# Fitting a nanobody to a helical protein surface

A protein surface that mixes hydrocarbon with charged and polar groups poses a chemical problem: a binder must shield the nonpolar parts from water without leaving buried polar groups unpaired. Here the surface is a largely helical site on a cyanobacterial protein annotated as isopropylmalate/homocitrate/citramalate synthase, and the binder is a nanobody. All structures and binding effects described here are computed, not measured.

Target sequence: MNQYSDLLSELSDFLYPRSPYYGQINSEYLAFNAQLQDFSQRVNYICNLQTGGKLSSEEAYKQIQVLWKQLKTTKKKILV

Starting nanobody: EVQLQASGGGLVQAGGSLRLSCAASGSIFILQSSAWYRQSPGKERELVAKSDYDETTYADSVKGRFTISNDAAKNTVDLQMNSLKPEDTAVYYCNAKVFVIGGDDPSYADVWGQGTQVTVSS

Predicted starting complex, target first:
Amino acid sequence: MNQYSDLLSELSDFLYPRSPYYGQINSEYLAFNAQLQDFSQRVNYICNLQTGGKLSSEEAYKQIQVLWKQLKTTKKKILV
Amino acid sequence: EVQLQASGGGLVQAGGSLRLSCAASGSIFILQSSAWYRQSPGKERELVAKSDYDETTYADSVKGRFTISNDAAKNTVDLQMNSLKPEDTAVYYCNAKVFVIGGDDPSYADVWGQGTQVTVSS
């Protein structure tokens, strides 16, 4: 039953980080998650363009490569 | 319509530093690559720095002194210029190759900013 108190404490630390370690990791995690969500949305849009005949398969692939390069660079900047 | 606006030019003494910034306005879906060029009086425009996220290329005359960086979240391309020399005096132009999907069909554009003057005094 003290396990509920421990779980609530851990959840609170995650949602409201107060330690330097969890605060920095949570902040960087949230920043990277936003970039990952943006990447997912842009890939979906490219897929829709390709399905609709507005973008060839080769062009769609190349544009996803550019998005990947962007995500990779952002990861190095945020998670280093 | 995508437009680029360059800023950060000015007068600086030799050995000094400047940071040029190129801000994009309009709808850019993907910034594919970016570059800075410069043109001195009586010379042709030359590539100073180029970036596509994976690779950066610098003119030999600026290697180790200049750094290009992209901020995809802000749609800006910056050029940090250190250890400036009188030979760096020029009008600096930013360039971006972009993929746009707003409106009709998707398209590619090669966009240039207006120049910003950098003057390095001895």
């Amino acid at each position: 039953m003290n396990q509920y108190s421990d779980l609530l404490s851990e959840l609170s630390d995650f949602l409201y980080p107060r330690s330097p370690y969890y605060g920095q990791i949570n902040s960087e995690y949230l920043a990277f998650n936003a970039q990952l969500q943006d990447f997912s949305q842009r890939v979906n849009y490219i897929c829709n363009l390709q399905t609709g005949g507005k973008l060839s398969s080769e062009e769609a692939y190349k544009q996803i490569q550019v998005l990947w390069k962007q995500l990779k660079t952002t990861k190095k900047k945020i998670l280093v | 319509e995508v437009q680029l606006q360059a800023s950060g030019g000015g007068l600086v003494q030799a050995g000094g530093s400047l940071r040029l910034s190129c801000a994009a306005s309009g709808s850019i879906f993907i910034l594919q690559s970016s570059a800075w060029y410069r043109q001195s009086p009586g010379k042709e425009r030359e590539l100073v720095a180029k970036s596509d996220y994976d690779e950066t290329t610098y003119a030999d005359s600026v290697k180790g002194r200049f750094t290009i960086s992209n901020d995809a979240a802000k749609n800006t391309v910056d050029l940090q210029m250190n250890s400036l020399k009188p030979e760096d005096t020029a009008v600096y132009y930013c360039n971006a190759k972009v993929f746009v999907i707003g409106g009709d069909d998707p398209s590619y554009a090669d966009v240039w900013g207006q120049g910003t003057q950098v003057t390095v005094s001895s």

Numbering runs sequentially along each chain, with no antibody scheme. Each design is made from the current lead, the best design so far.

## CDR3 and the target's loop

The first design is S33T+P106L. Binder Ser33, in CDR1, has no lasting target contact, while Pro106, in CDR3, rests against the target's loop residues Lys54 and Leu55. Assuming the binder acquires both mutations, the complex is predicted to be much less stable. No reliable binding geometry emerges, and the effects of the two changes cannot be separated.

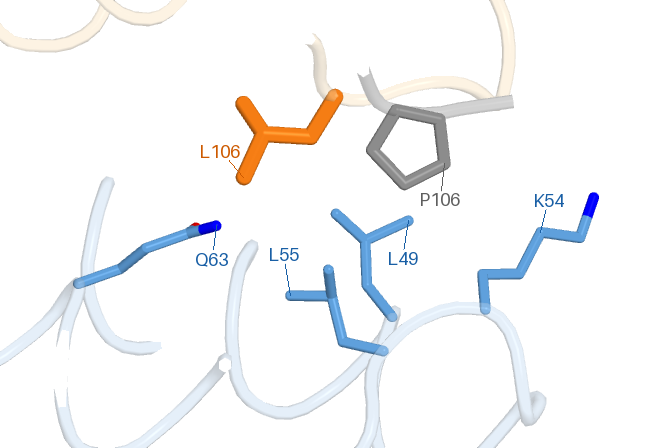
P106L beside target Leu49, Lys54, Leu55 and Gln63, with the old side chain gray, the new one orange and target residues blue. Throughout, dashed lines are the polar contacts of just the one model drawn; the text goes by what most predictions agree on, which may be fewer bonds.

G102R replaces a CDR3 glycine that makes no consistent contact with the target. The computed verdict is greatly reduced binding, and the nanobody cannot be placed with confidence. Contacts do not explain this, though the loop may need glycine's small size or backbone freedom.

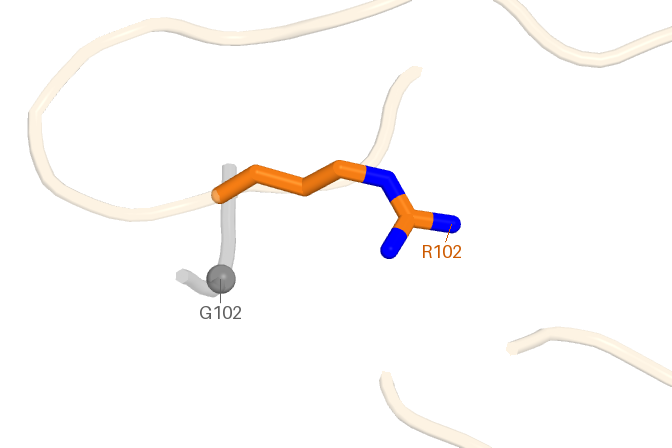
G102R laid onto the earlier design's pose, with no target residue near enough to draw.

## CDR2 and target Lys69

D54W changes binder Asp54, which lies against target Lys69 and forms a salt bridge with target Lys72. The resulting nanobody is predicted to bind more tightly and becomes the current lead. Trp54 gives up the salt bridge but stays on Lys69, perhaps covering the lysine's hydrocarbon stem. The gain could also arise elsewhere: binder Phe29 loses its packing against target Arg42, Tyr45 and Ile46, which binder Ile101, Ile28 and Ile30 respectively take up.

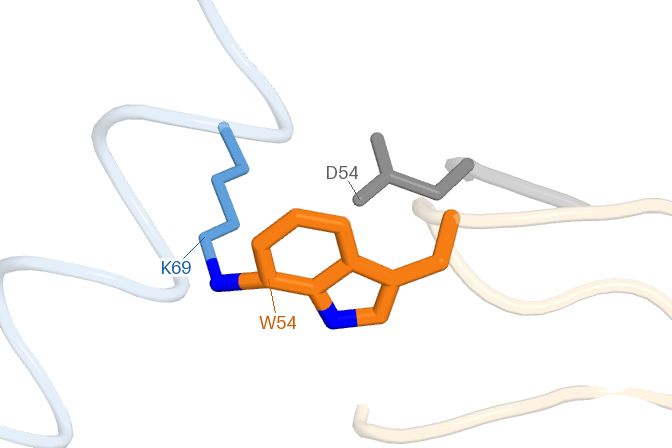
D54W beside target Lys69, with the old binder laid onto the new pose.

Y53F removes the hydroxyl from binder Tyr53, which leans on target Gln70. Carrying it, the nanobody is expected to be a far weaker binder than the current lead. Its placement becomes uncertain. A polar group may be useful here, although Tyr53 shows no hydrogen bond to the target that would explain the loss.

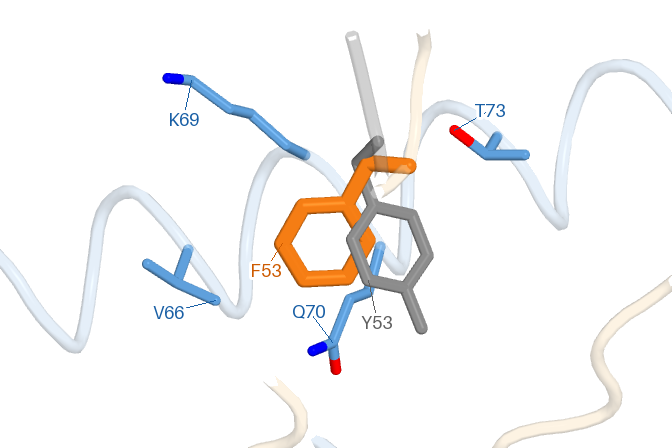
Y53F laid onto the earlier pose, near target Val66, Lys69, Gln70 and Thr73.

Y53E+W54E replaces the binder's rings on target Gln70 and Lys69 with glutamates. Introduced into the current lead, the pair produces a predicted gain in binding and is carried forward. Glu53 lies against target Val66 and Lys69, Glu54 only grazes Lys69, and binder Ile28 adds contact with target Arg42. Negative charge plausibly suits this lysine-bearing helix, but neither mutation can take the credit alone.

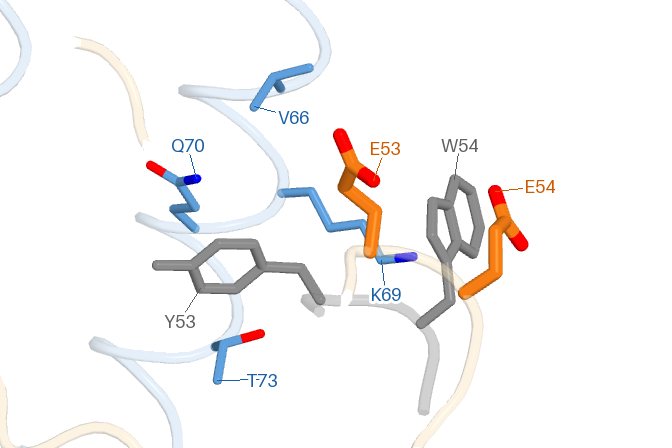
Y53E+W54E beside target Val66, Lys69, Gln70 and Thr73.

## Around target Leu55 and Gln63

In F29N+Y108F, binder Phe29 starts with a backbone hydrogen bond to target Arg42, and binder Tyr108 with hydrogen bonds to target Glu59 and Gln63. With both mutations, the modelled complex is much less stable. Asn29 keeps the backbone bond, but Phe108 scarcely reaches its former partners, and binder Ile30 leaves Gln63. New hydrogen bonds elsewhere, to target Arg42 and Gln35, do not compensate. A ring without its hydroxyl may sit poorly beside polar groups, though Asn29 could also be responsible.

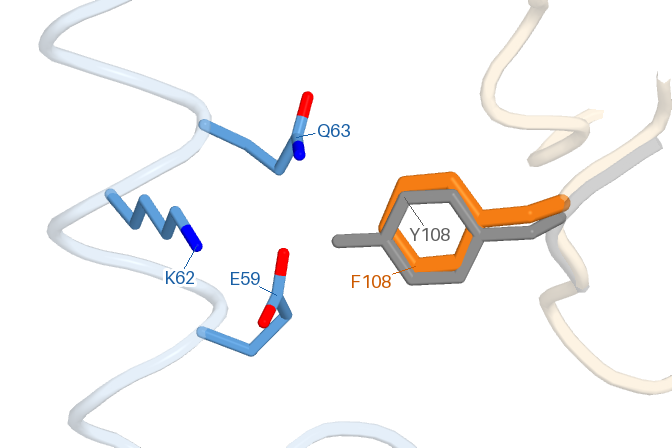
Y108F beside target Glu59, Lys62 and Gln63.

P106G removes the binder proline that now touches target Leu49 and Lys54. The predicted verdict is sharply reduced binding, with no dependable model of the complex. Glycine offers neither proline's nonpolar ring nor its backbone restraint, and either may matter.

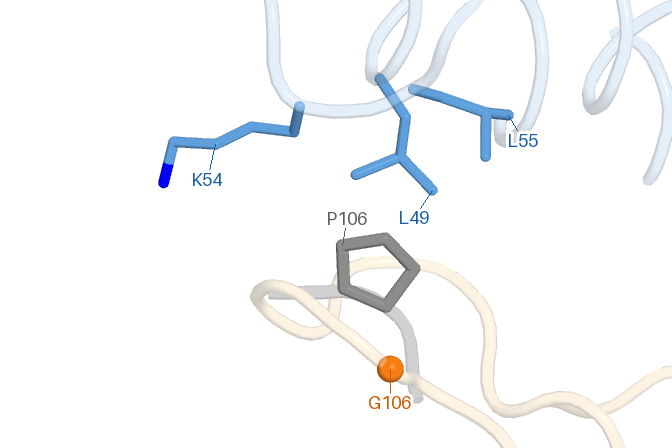
P106G laid onto the earlier pose, near target Leu49, Lys54 and Leu55.

F99I+D104Q alters binder Phe99, which sits against target Leu55 and Gln63, and binder Asp104, which has a backbone hydrogen bond to target Lys54. This design is computed to bind far more loosely than the current lead. It has no trustworthy bound arrangement, so the loss of the ring and the loss of the charge both remain possible causes.

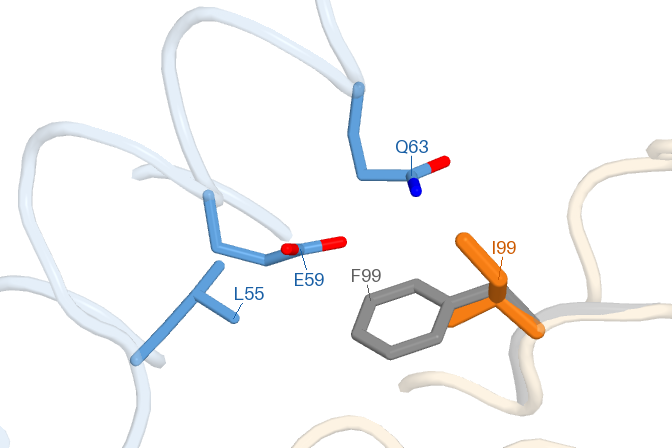
F99I laid onto the earlier pose, near target Leu55, Glu59 and Gln63.

F99L+I101L changes the same phenylalanine along with binder Ile101, which spans target Arg42, Tyr45 and Leu49. Carrying both leucines, the nanobody is predicted to be a much weaker binder. Leu99 retains only Gln63 and Leu101 only Tyr45, while binder Tyr108 loses its hydrogen bond to Gln63. Both replacements are hydrophobic, so side-chain shape seems to count here.

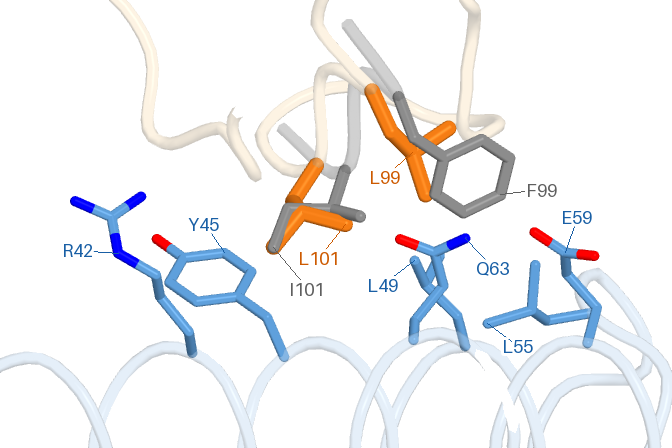
F99L+I101L among target Arg42, Tyr45, Leu49, Leu55, Glu59 and Gln63.

## Along the target helix from Glu59 to Thr73

E53W+Y108S replaces binder Glu53, on target Val66 and Lys69, and binder Tyr108, hydrogen-bonded to target Glu59 and Gln63. Introduced together, the mutations produce a gain in modelled binding, and this design becomes the current lead. Trp53 lies along target Lys69, Gln70 and Thr73, with a backbone hydrogen bond to Thr73. Ser108 makes no lasting contact, and binder Leu31 loses a backbone bond to Gln70. However, binder Glu54, Phe99 and Pro106 gain packing against target Lys69, Glu59 and Leu55 respectively. The broad indole may cover the helix better, or the small serine may let CDR3 settle closer.

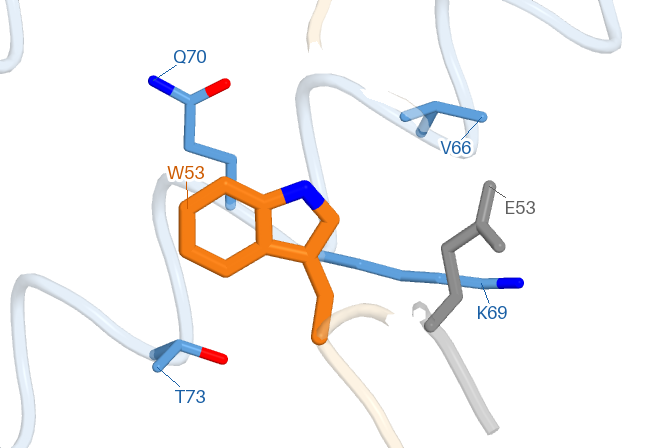
E53W beside target Val66, Lys69, Gln70 and Thr73.

W53Y+F99L shrinks that tryptophan and replaces binder Phe99, now touching target Leu55, Glu59 and Gln63. If the binder takes on this pair, the complex is expected to be far less stable. Tyr53 contacts target Val66 and Lys69, with a backbone bond to the latter, but misses Gln70 and Thr73. Leu99 keeps only Gln63, and binder Glu54 loses its packing and salt bridge with Lys69. Reduced coverage at both sites is a likely cause.

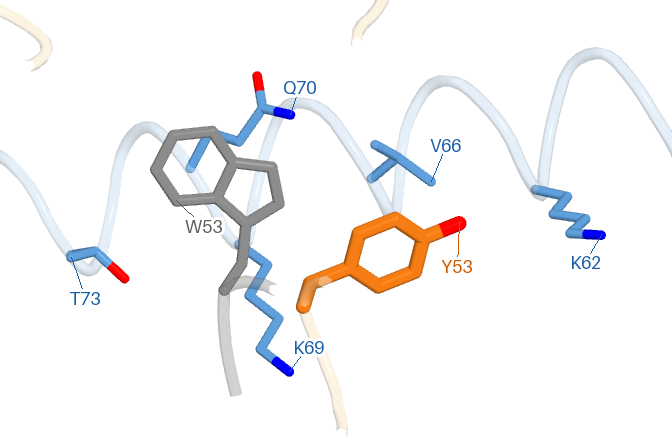
W53Y beside target Lys62, Val66, Lys69, Gln70 and Thr73.

F99Y+P106I adds a hydroxyl to the same Phe99 ring and replaces binder Pro106, which meets target Leu49, Lys54 and Leu55. The computed verdict is greatly reduced binding, with no well-defined complex. Neither mutation is isolated, but the result agrees with the earlier proline replacements.

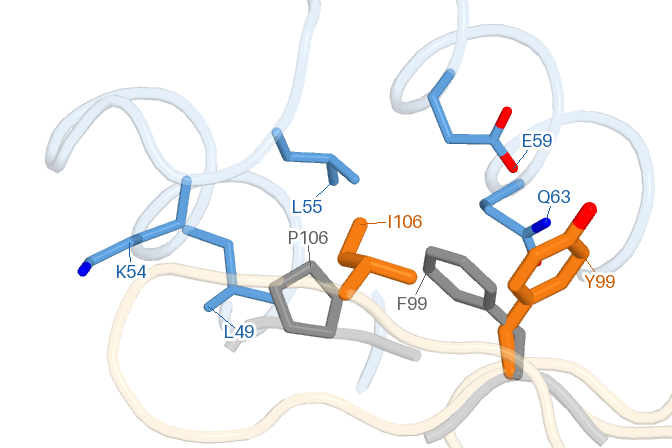
F99Y+P106I laid onto the earlier pose, near target Leu49, Lys54, Leu55, Glu59 and Gln63.

## CDR1 and the neighboring loops

I30W enlarges binder Ile30, which bridges target Ile46 on one helix and Gln63, Val66 and Leu67 on the other. The resulting nanobody is predicted to bind far more loosely than the current lead. Trp30 touches target Arg42, Ile46 and Leu67 and hydrogen-bonds to Gln63. Other contacts appear too, but binder Phe29 loses its backbone bond to Arg42, binder Phe99 leaves target Glu59, and binder Glu54 moves its salt bridge from target Lys69 to Lys72. The indole is probably too bulky to fit without shifting the interface.

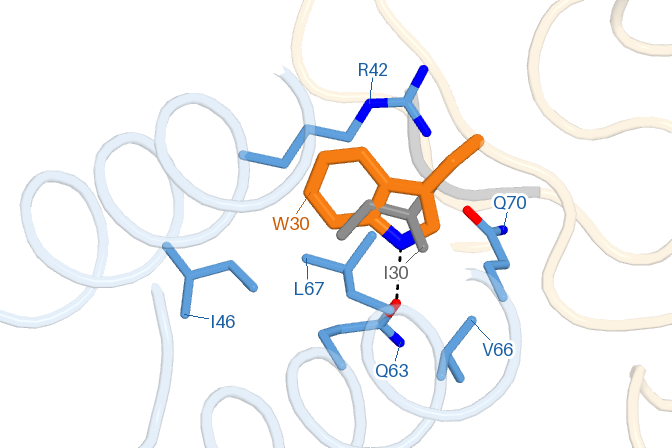
I30W among target Arg42, Ile46, Gln63, Val66, Leu67 and Gln70.

F29M+E54S changes binder Phe29, with its backbone bond to target Arg42, and binder Glu54, paired with target Lys69. Carrying these mutations, the nanobody is expected to be a much weaker binder, and its position on the target is unresolved. Serine cannot form the salt bridge, which may contribute, but Phe29 could also help shape CDR1.

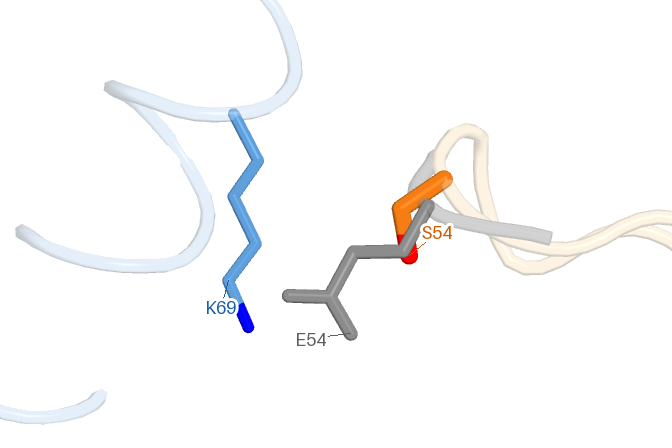
E54S laid onto the earlier pose, beside target Lys69.

I28V+I101T trims two binder isoleucines that share target Arg42 and Tyr45, with Ile101 also reaching target Leu49. In the current lead, the pair produces a large loss in predicted binding. Val28 has no steady contact and Thr101 keeps only Tyr45. Binder Phe29 returns to target Arg42, Tyr45 and Ile46, apparently without making up for the smaller side chains.

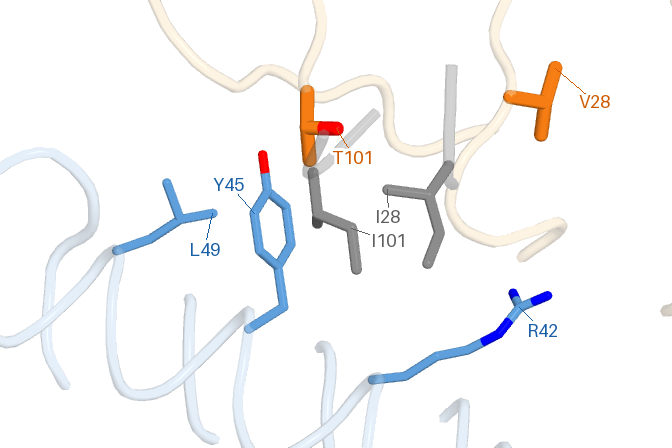
I28V+I101T beside target Arg42, Tyr45 and Leu49.

I30V+F99L shortens the binder's helix-bridging Ile30 and removes its ring from target Leu55, Glu59 and Gln63. Assuming both changes are made, the modelled complex is less stable. Val30 holds target Val66 and Leu67 but loses Ile46 and Gln63, and Leu99 touches only Gln63. Shorter reach is a plausible explanation.

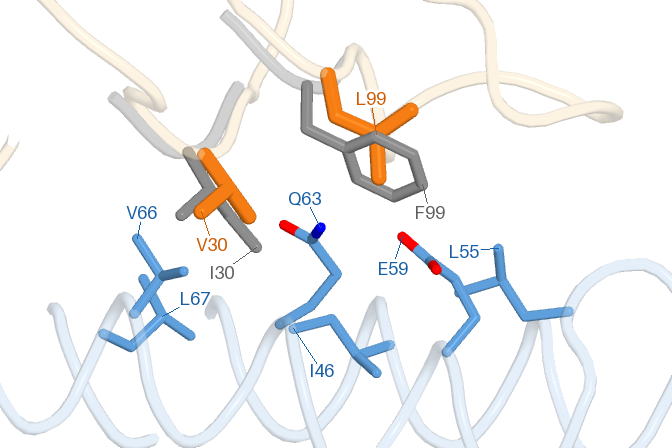
I30V+F99L among target Ile46, Leu55, Glu59, Gln63, Val66 and Leu67.

F99L alone changes that ring on target Leu55, Glu59 and Gln63 while leaving binder Ile30 in place. The predicted verdict is reduced binding. Leu99 again keeps only Gln63 and, as in the preceding design, binder Trp53 loses its backbone bond to target Thr73. Leucine seems unable to span what the flat ring covers. F99L could therefore account for much of the loss with I30V+F99L, whereas the larger loss with W53Y+F99L suggests that Trp53 makes its own contribution.

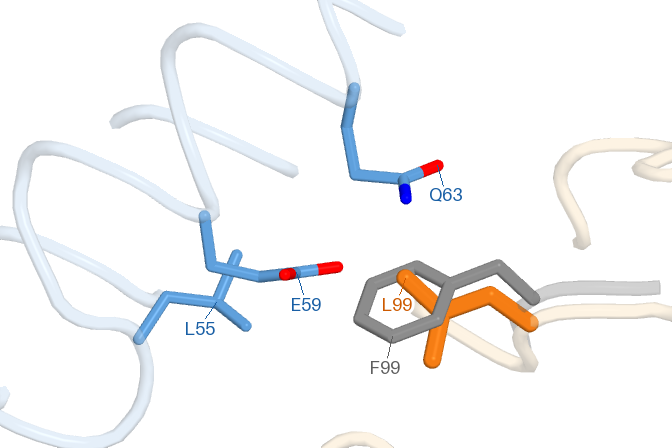
F99L beside target Leu55, Glu59 and Gln63.

## The whole interface

The best design overall carries Y53W+D54E+Y108S relative to the starting nanobody and is predicted to bind far better, with a confidently modelled interface.

Final sequence: EVQLQASGGGLVQAGGSLRLSCAASGSIFILQSSAWYRQSPGKERELVAKSDWEETTYADSVKGRFTISNDAAKNTVDLQMNSLKPEDTAVYYCNAKVFVIGGDDPSSADVWGQGTQVTVSS

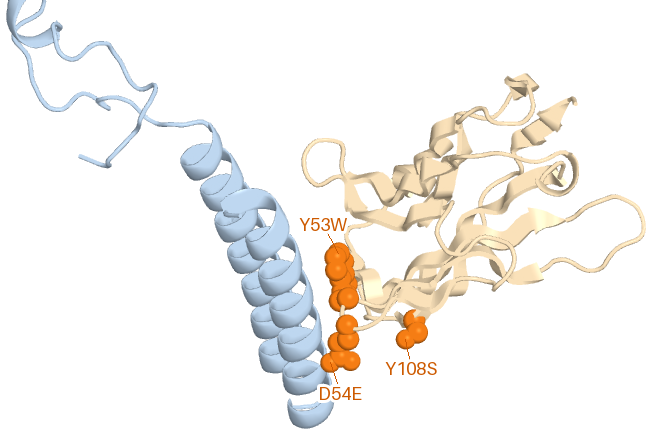
The final complex, with the target pale blue, the binder pale orange and the side chains that differ from the start as orange spheres.

The predictions favor a closely fitted nonpolar center. Binder Ile28 and Ile101 cover target Arg42 and Tyr45, binder Ile30 bridges the helices, binder Phe99 spans target Leu55, Glu59 and Gln63, and binder Pro106 meets the target's loop. In CDR2, they favor a broad tryptophan at position 53 and a glutamate at 54 beside target Lys69, while position 108 can be a small serine, at least alongside Trp53. Polar links complete the interface: binder Gln32 hydrogen-bonds to target Gln63, binder Asp105 pairs with target Lys54, and backbone bonds join binder Phe29 and Asn70 to target Arg42 and Lys77.

Single mutations argue against tryptophan at binder position 30, phenylalanine at 53, leucine at 99, arginine at 102 and glycine at 106. Paired mutations suggest, less directly, leaving Ile28, Phe29 and Ile101 alone. In the nonpolar center, the predictions favor preserving side-chain shape, since even a conservative exchange can leave part of the target uncovered.